Mutating a minibinder against an SH2 domain

Our target was an SH2 domain-containing protein from Actinopteri.

Target sequence: MAAALPVCYHGAMSRTECEDLLGKKNKDGAYLIRDSETIQGAMCLCVYKKRVVYTYRLLQTHNGQYTLTAGGVEETFFKNLEDLIRHYKRKNQGLAMHLRHSVKRKTVLPD

Starting binder: MSKKEREKEFEEDVKHLMNSFRNDYGPGDDGYDALYNTGLKIIEEHDIEPKEILKQFRKIFKILKKENPGNEKRFDKVLKKLEKEVKKQ

In silico complex, binder last:
């Protein structure tokens, strides 16, 4: 998978657009990844639970590994985003809600 | 769910809000608005006594103020707005 950003990566989507999109989906565990508006070079994993979007900083290390900053506990490092997502689909891994429903970015030619 | 289980879930969600501020919202004008609006949604989605609600929000705001020196008044304003809404219950 070439520099494989998952289909749930939406690029330069704003926090407001993310909240609107996840709110319209309205499913606990709906999630997506977007660029951070406040930290250059960082991404945000966004997870929906009961009308609220919770956001976690997603960083790539100099070695190309990925990690999720979930409030100062031990960081787990993943070789790619798919492994990170697979890990956080499991319950009780430190997110407000485990990942359940990937919200895929839409293409210009969807049909 | 028991009272204790409801309070634990609420406490965890409020901590996740604190982390959303750290990780995404940030200390700009939009960030404080997001903190208030999202905080209010969390309060509305839980069945928690006002005293416990205020306890948890005061706890995270103490931490956030310490992490963002110079912005203490902005956090105080958000906390006062949340306290006002909680007292209407």
């Amino acid at each position: 998978m070439a520099a494989a950003l998952p289909v749930c990566y939406h690029g330069a989507m704003s926090r407001t657009e993310c909240e609107d999109l996840l709110g319209k989906k309205n499913k606990d565990g709906a999630y997506l990844i977007r660029d951070s508006e406040t930290i250059q070079g960082a991404m945000c994993l966004c997870v929906y639970k009961k009308r609220v979007v919770y956001t976690y900083r997603l960083l790539q290390t100099h070695n190309g590994q990925y990690t999720l900053t979930a409030g100062g506990v031990e960081e787990t490092f993943f070789k790619n985003l798919e492994d990170l997502i697979r890990h956080y689909k499991r319950k009780n891994q430190g997110l407000a809600m485990h990942l359940r429903h990937s919200v895929k970015r839409k293409t210009v030619l969807p049909d | 769910m028991s009272k204790k289980e409801r309070e634990k879930e609420f406490e965890e969600d409020v901590k996740h809000l604190m982390n959303s501020f750290r990780n995404d919202y940030g200390p700009g004008d939009d960030g404080y608005d997001a903190l208030y609006n999202t905080g209010l949604k969390i309060i509305e989605e839980h069945d928690i006594e006002p005293k416990e609600i205020l306890k948890q929000f005061r706890k995270i705001f103490k931490i956030l103020k310490k992490e963002n020196p110079g912005n203490e008044k902005r956090f105080d304003k958000v906390l006062k707005k949340l306290e006002k809404e909680v007292k209407k219950q």

Every structure and outcome here was computed rather than measured, with each mutation judged by how a predictive model rated the interface.

Step 1. We began with valine in place of the binder's Ile42, which rested against target Val52 and Tyr54 from helix 2. Computed binding was about unchanged, so the starting design remained the current lead. The shorter valine reached only Val52, suggesting that the Tyr54 contact was dispensable here.

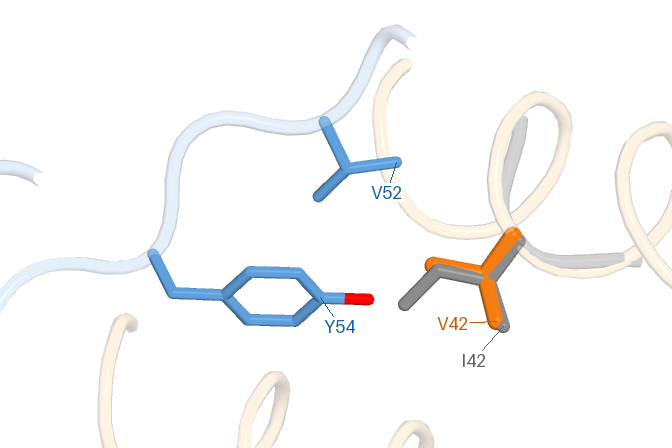
Valine (orange) in place of Ile42 (gray), with target Val52 and Tyr54 (blue). Dashes in these pictures mark polar contacts in a single prediction; the text counts only contacts that most of the models share.

Step 2. Next came tyrosine in place of Lys15 in helix 1 and histidine in place of Pro27 in the following loop. Neither old residue had a steady target contact. The pair was predicted to improve binding and became the current lead. Tyr15 grazed target Gly71 and Gly72, and His27 found no partner. Among other shifts, binder Asp30 gained a salt bridge to target Arg15, which may have helped, though neither mutation could be credited alone.

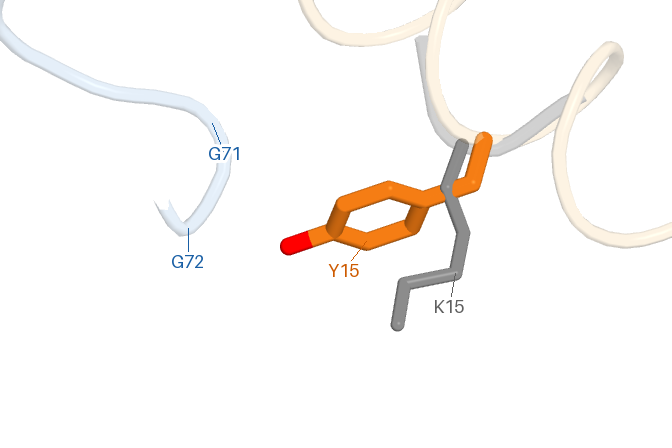
Tyrosine in place of Lys15, with target Gly71 and Gly72.

Step 3. Asparagine went in place of His46, a loop residue with no lasting hold on the target. This variant scored below the current lead and was dropped. Asn46 hydrogen-bonded to target Lys50, and binder His16 to the backbone of target Ala96, so the contacts did not explain the decline.

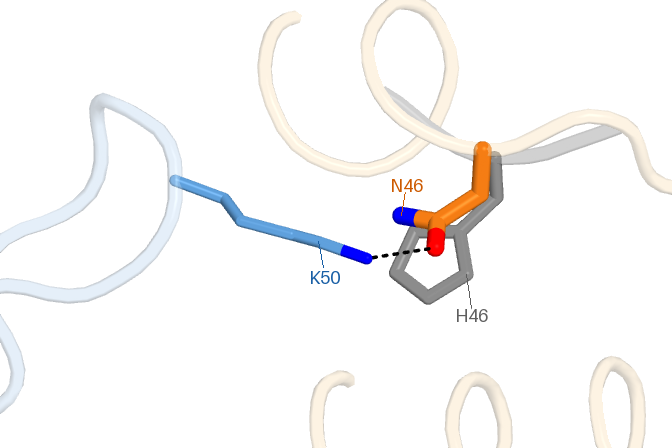
Asparagine in place of His46, with target Lys50.

Step 4. Here we had leucine in place of Tyr15, beside the target's two glycines, and glutamine in place of Asp24. That loop aspartate formed a salt bridge with target Arg34 and hydrogen bonds with target Ser36, Glu37 and Thr38. Computed binding went down sharply, and both were discarded. The binder could not be placed reliably, plausibly because glutamine lacked the charge and short reach that suited this pocket.

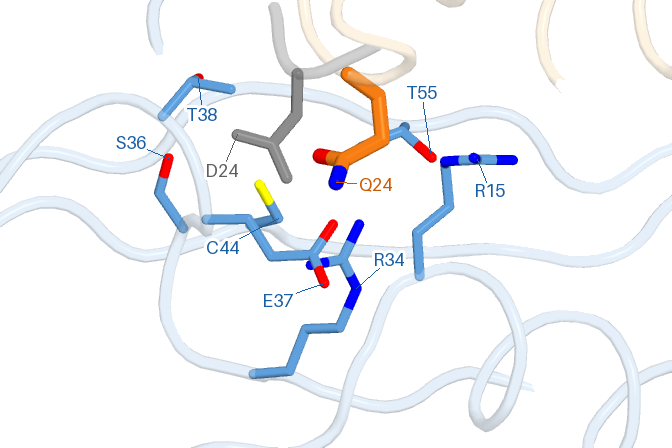
Glutamine in place of Asp24, with target Arg34, Ser36, Glu37 and Thr38.

Step 5. Lysine in place of Glu44 reversed a helix 2 charge that had paired with target Arg51. The result was expected to be a weaker binder and was set aside. Lys44 made no steady contact, and binder Lys41 also lost touch with Arg51. A positive charge probably suited that basic patch poorly.

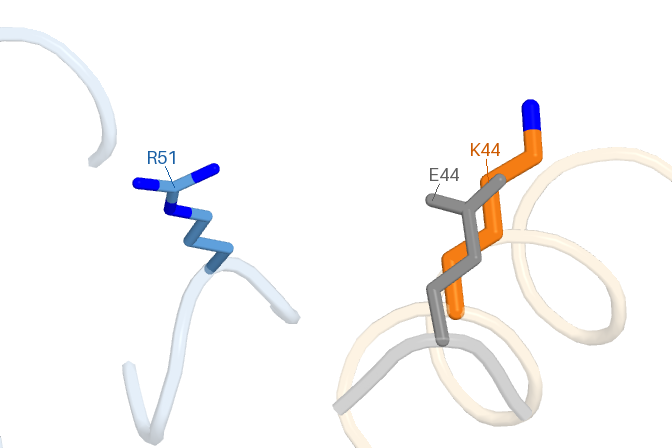
Lysine in place of Glu44, with target Arg51.

Step 6. Aspartate went in place of both Ser20 and Glu44. The serine, in helix 1, hydrogen-bonded to the backbone of target Thr55, while the glutamate paired with target Arg51. The variant scored far below the current lead and was rejected. No dependable complex emerged. A carboxylate against the target's strand may have been costly, though the shorter acid at 44 could have contributed.

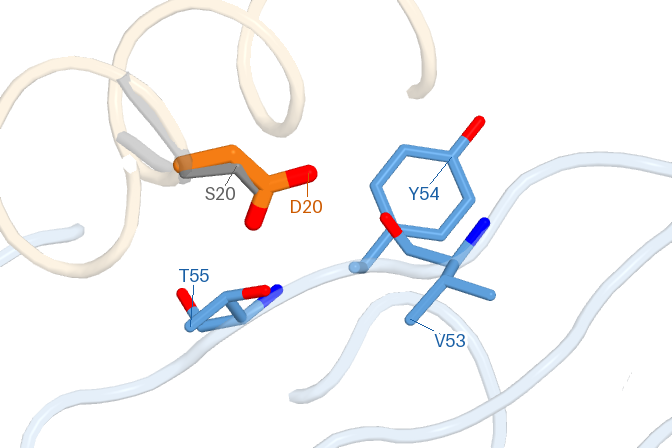
Aspartate in place of Ser20, overlaid on the earlier pose, with target Val53, Tyr54 and Thr55.

Step 7. Valine in place of Tyr15 removed the ring that brushed target Gly71 and Gly72. Computed binding held roughly level, and tyrosine stayed. Valine had no steady contact, so the gain in step 2 probably did not depend on the ring.

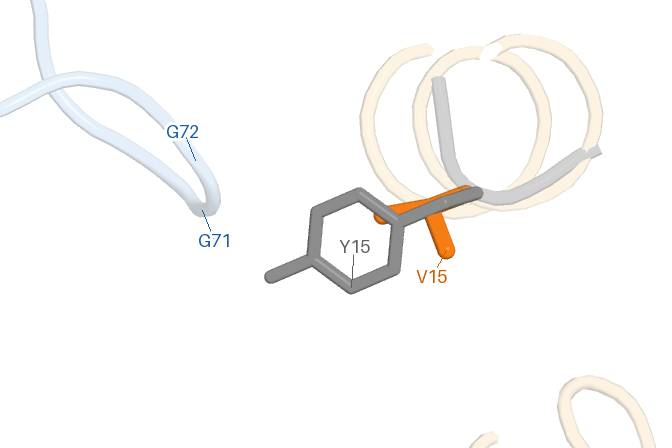
Valine in place of Tyr15, with target Gly71 and Gly72.

Step 8. Glutamine in place of Tyr25 and valine in place of Asp30 altered two partners of target Arg15: a loop ring lying against it and a helix 2 salt bridge. They were predicted to impair binding severely and were not kept. The binder's placement became uncertain, perhaps because the arginine lost both packing and a countercharge.

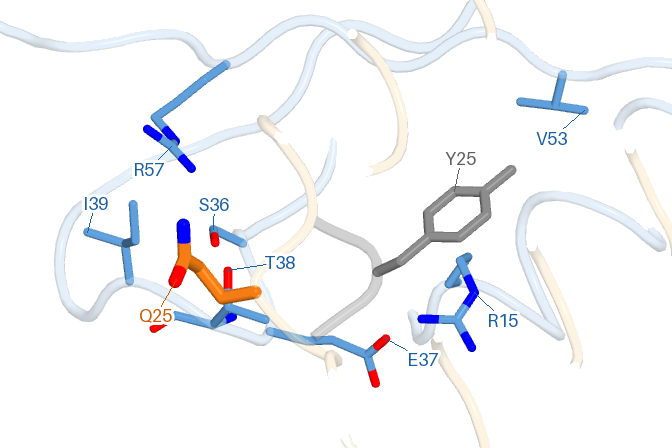
Glutamine in place of Tyr25, overlaid on the earlier pose, with target residues including Arg15.

Step 9. Then came phenylalanine in place of Arg22, a helix 1 residue whose backbone hydrogen-bonded to target Arg57. This design was predicted to bind much worse and was dropped. The backbone bond survived, but binder Asn23 lost its packing with target Tyr56, and binder Asp30 its bridge to target Arg15. The arginine may have supported the interface indirectly.

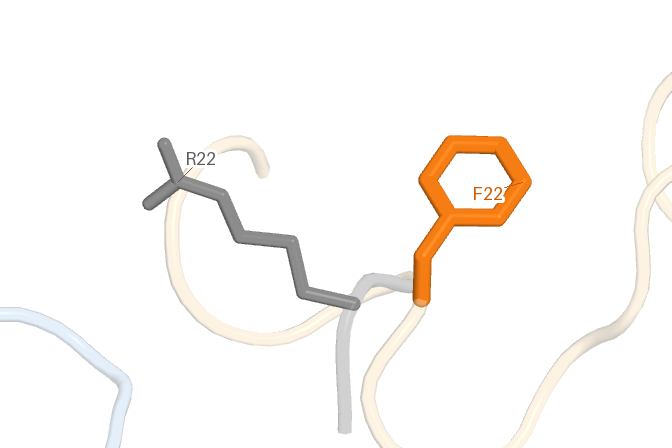
Phenylalanine in place of the binder's Arg22.

Step 10. Helix 2 received leucine in place of Ile42, which touched target Tyr54, and asparagine in place of Glu45, which lay against target Lys50 and formed a salt bridge with Arg51. Computed binding went down, so the current lead stood. Leu42 touched target Val52 instead, and Asn45 hydrogen-bonded to both basic residues. Those neutral bonds may not have made up for the charge pair.

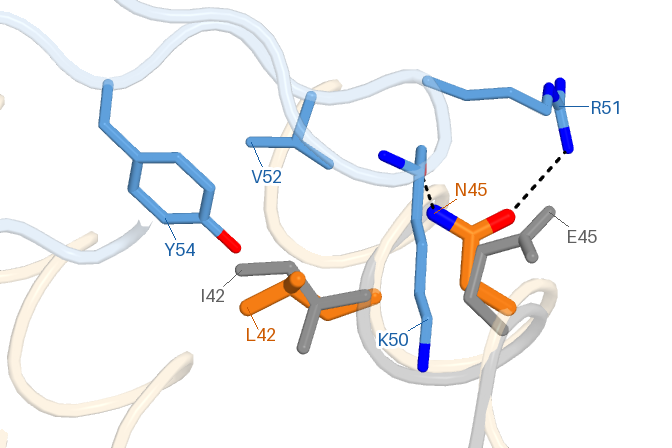
Leucine in place of Ile42 and asparagine in place of Glu45, with target Lys50, Arg51, Val52 and Tyr54.

Step 11. Aspartate in place of Ser20, the partner of target Thr55, now came with asparagine in place of Lys41, which leaned on target Arg51. Expected to be a far weaker binder, this design was discarded. It gave no trustworthy complex, echoing step 6 and casting suspicion on Asp20, although that mutation was never tested alone.

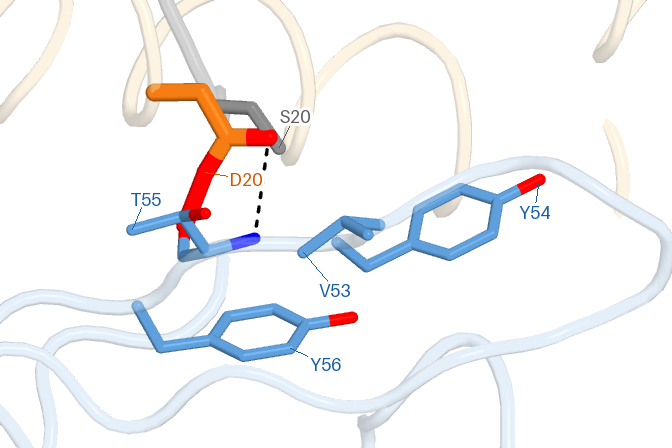
Aspartate in place of Ser20, with target Val53 through Tyr56.

Step 12. Methionine went in place of Tyr15, near the target's glycines, and proline in place of Arg22, whose backbone bonded to target Arg57. The pair scored far below the current lead and was abandoned. Met15 had no steady partner, Pro22 only skimmed Arg57, and binder His16 lost its hydrogen bond to target Tyr56. Proline, lacking an amide hydrogen, may have distorted helix 1.

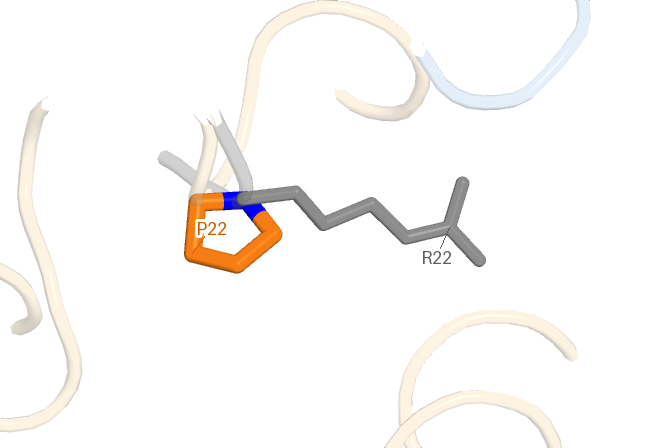
Proline in place of the binder's Arg22.

Step 13. Phenylalanine in place of Asp24 changed the partner of target Arg34 on its own. Computed binding went down steeply, and aspartate stayed. The binder shifted, with the ring lying against target Tyr56 and Arg57 instead. The Arg34 pocket apparently favored a small acid over a bulky hydrophobic group.

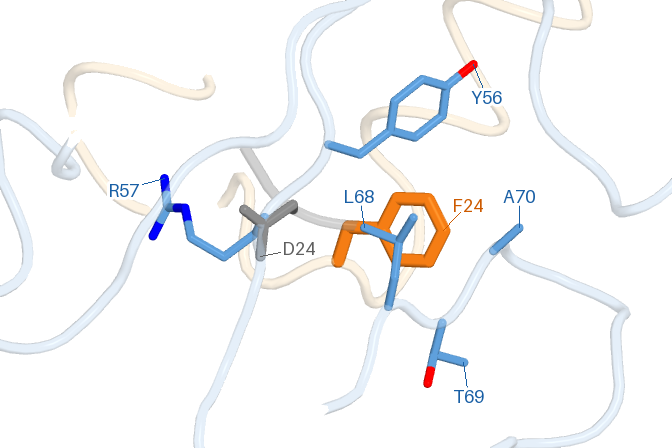
Phenylalanine in place of Asp24, the old binder overlaid on the new pose, with target Tyr56 and Arg57.

Step 14. We next saw leucine in place of Asp13 and lysine in place of Ala34. The helix 1 aspartate paired with target Lys49 and touched Tyr54, while the helix 2 alanine just reached target Arg15. The variant was predicted to bind far worse and was rejected. No reliable arrangement was found. A lost salt bridge or a new positive charge near Arg15 could each have been responsible.

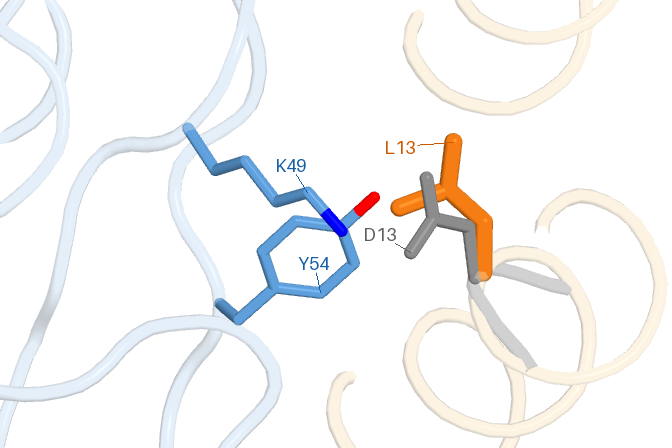
Leucine in place of Asp13, overlaid on the earlier pose, with target Lys49 and Tyr54.

Step 15. Threonine went in place of Ser20, which touched target Thr55 and bonded to its backbone. This scored above the current lead and replaced it. Threonine preserved both contacts. Its extra methyl group may have improved the fit against the strand, though no new contact showed this.

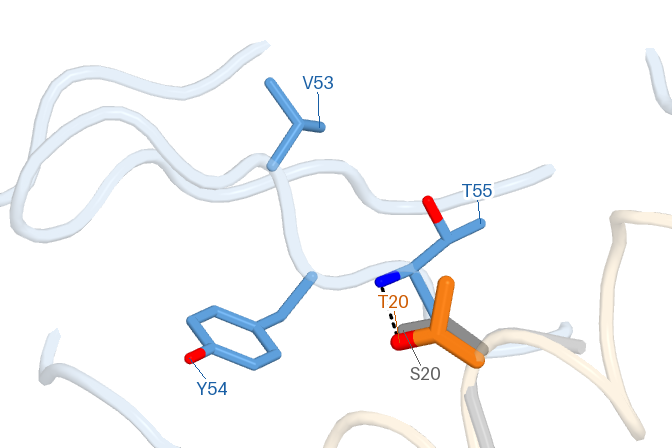
Threonine in place of Ser20, with target Val53, Tyr54 and Thr55.

Step 16. Asparagine in place of Asp24 and arginine in place of Glu45 changed the acids paired with target Arg34 and Arg51, respectively. Together they were predicted to impair binding greatly, and neither was kept. The complex could not be modelled with confidence, plausibly because one charge was neutralized and the other reversed opposite arginines.

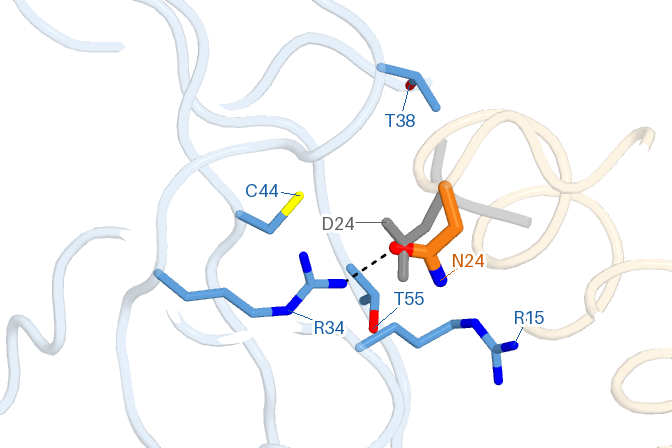
Asparagine in place of Asp24, with target Arg15, Arg34 and Thr55.

Step 17. Helix 1 took tyrosine in place of Thr20 and serine in place of Asn23. Both old residues bonded to the backbone of target Thr55, and the asparagine also lay against target Tyr56 and Arg57. Computed binding went far down, and the pair was dropped. With no credible placement to inspect, we could only infer that tyrosine was too large, serine too short, or both.

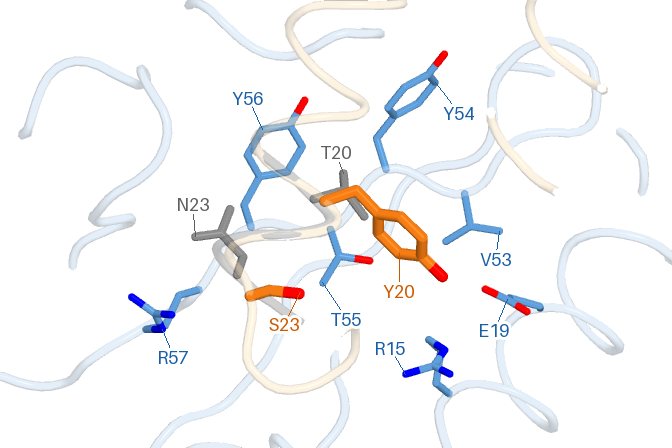
Tyrosine in place of Thr20 and serine in place of Asn23, overlaid on the earlier pose, with target Val53 through Arg57.

Step 18. Isoleucine went in place of Asn19, which touched target Gly71 from helix 1. The result was expected to be a stronger binder and became the current lead. Ile19 settled against target Tyr56, whose aromatic ring probably suited a hydrophobic neighbor, and binder Asn23 gained a backbone hydrogen bond to target Arg57.

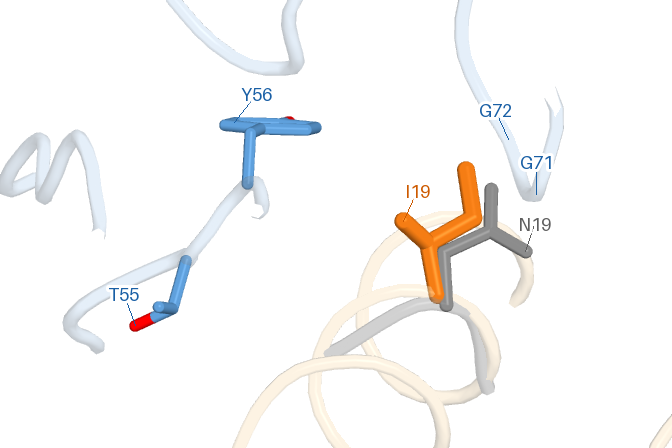
Isoleucine in place of Asn19, with target Thr55, Tyr56, Gly71 and Gly72.

Step 19. Arginine went in place of Asn23, which lay along target Thr55, Tyr56 and Arg57. The variant was predicted to bind much worse, so asparagine stayed. Arg23 hydrogen-bonded to target Thr69 but gave up the bonds to the strand and brought its positive charge close to Arg57, likely a poor trade.

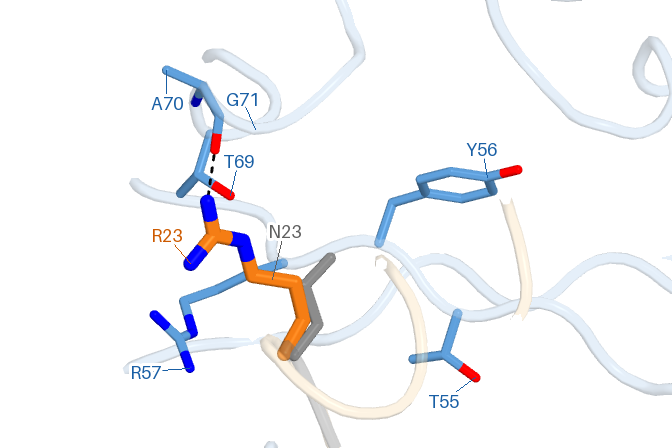
Arginine in place of Asn23, with target Thr55, Tyr56, Arg57 and Thr69.

The best design overall came from step 18. It carried Tyr15, Ile19, Thr20 and His27, had a confidently modelled interface, and was predicted to bind far better than the start.

Final binder: MSKKEREKEFEEDVYHLMITFRNDYGHGDDGYDALYNTGLKIIEEHDIEPKEILKQFRKIFKILKKENPGNEKRFDKVLKKLEKEVKKQ

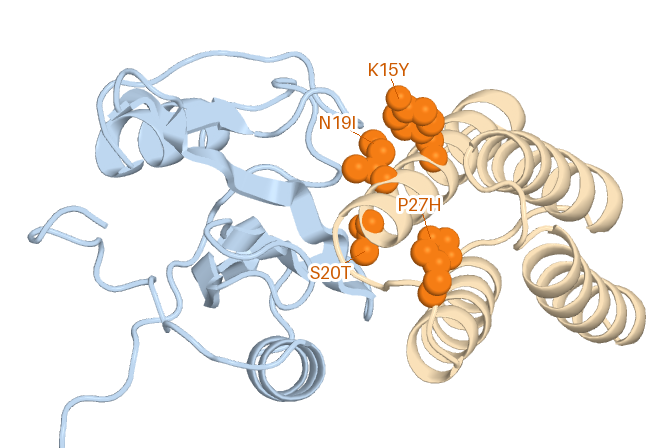
The final complex, with the target pale blue, the binder pale orange and the mutated side chains as orange spheres.

So what did this target want? The predictions favored acids facing its basic residues: binder Asp24 at target Arg34, Asp30 at Arg15, Glu9 and Asp13 around Lys49, and Glu44 and Glu45 at Arg51. Along the target's strand, they favored compact hydrogen-bonding side chains, binder Thr20 and Asn23, with hydrophobic Ile19 against target Tyr56. Binder His16, never mutated, added packing, as did Tyr25 and Ile42, while valine was tolerated at binder positions 15 and 42.

The predictions argued against replacing binder Asp24, putting phenylalanine or proline at 22, or placing positive charge near the target's arginines. Acidic or bulky residues at binder position 20 also looked unfavorable, though that evidence, like the proline's, came only from paired mutations.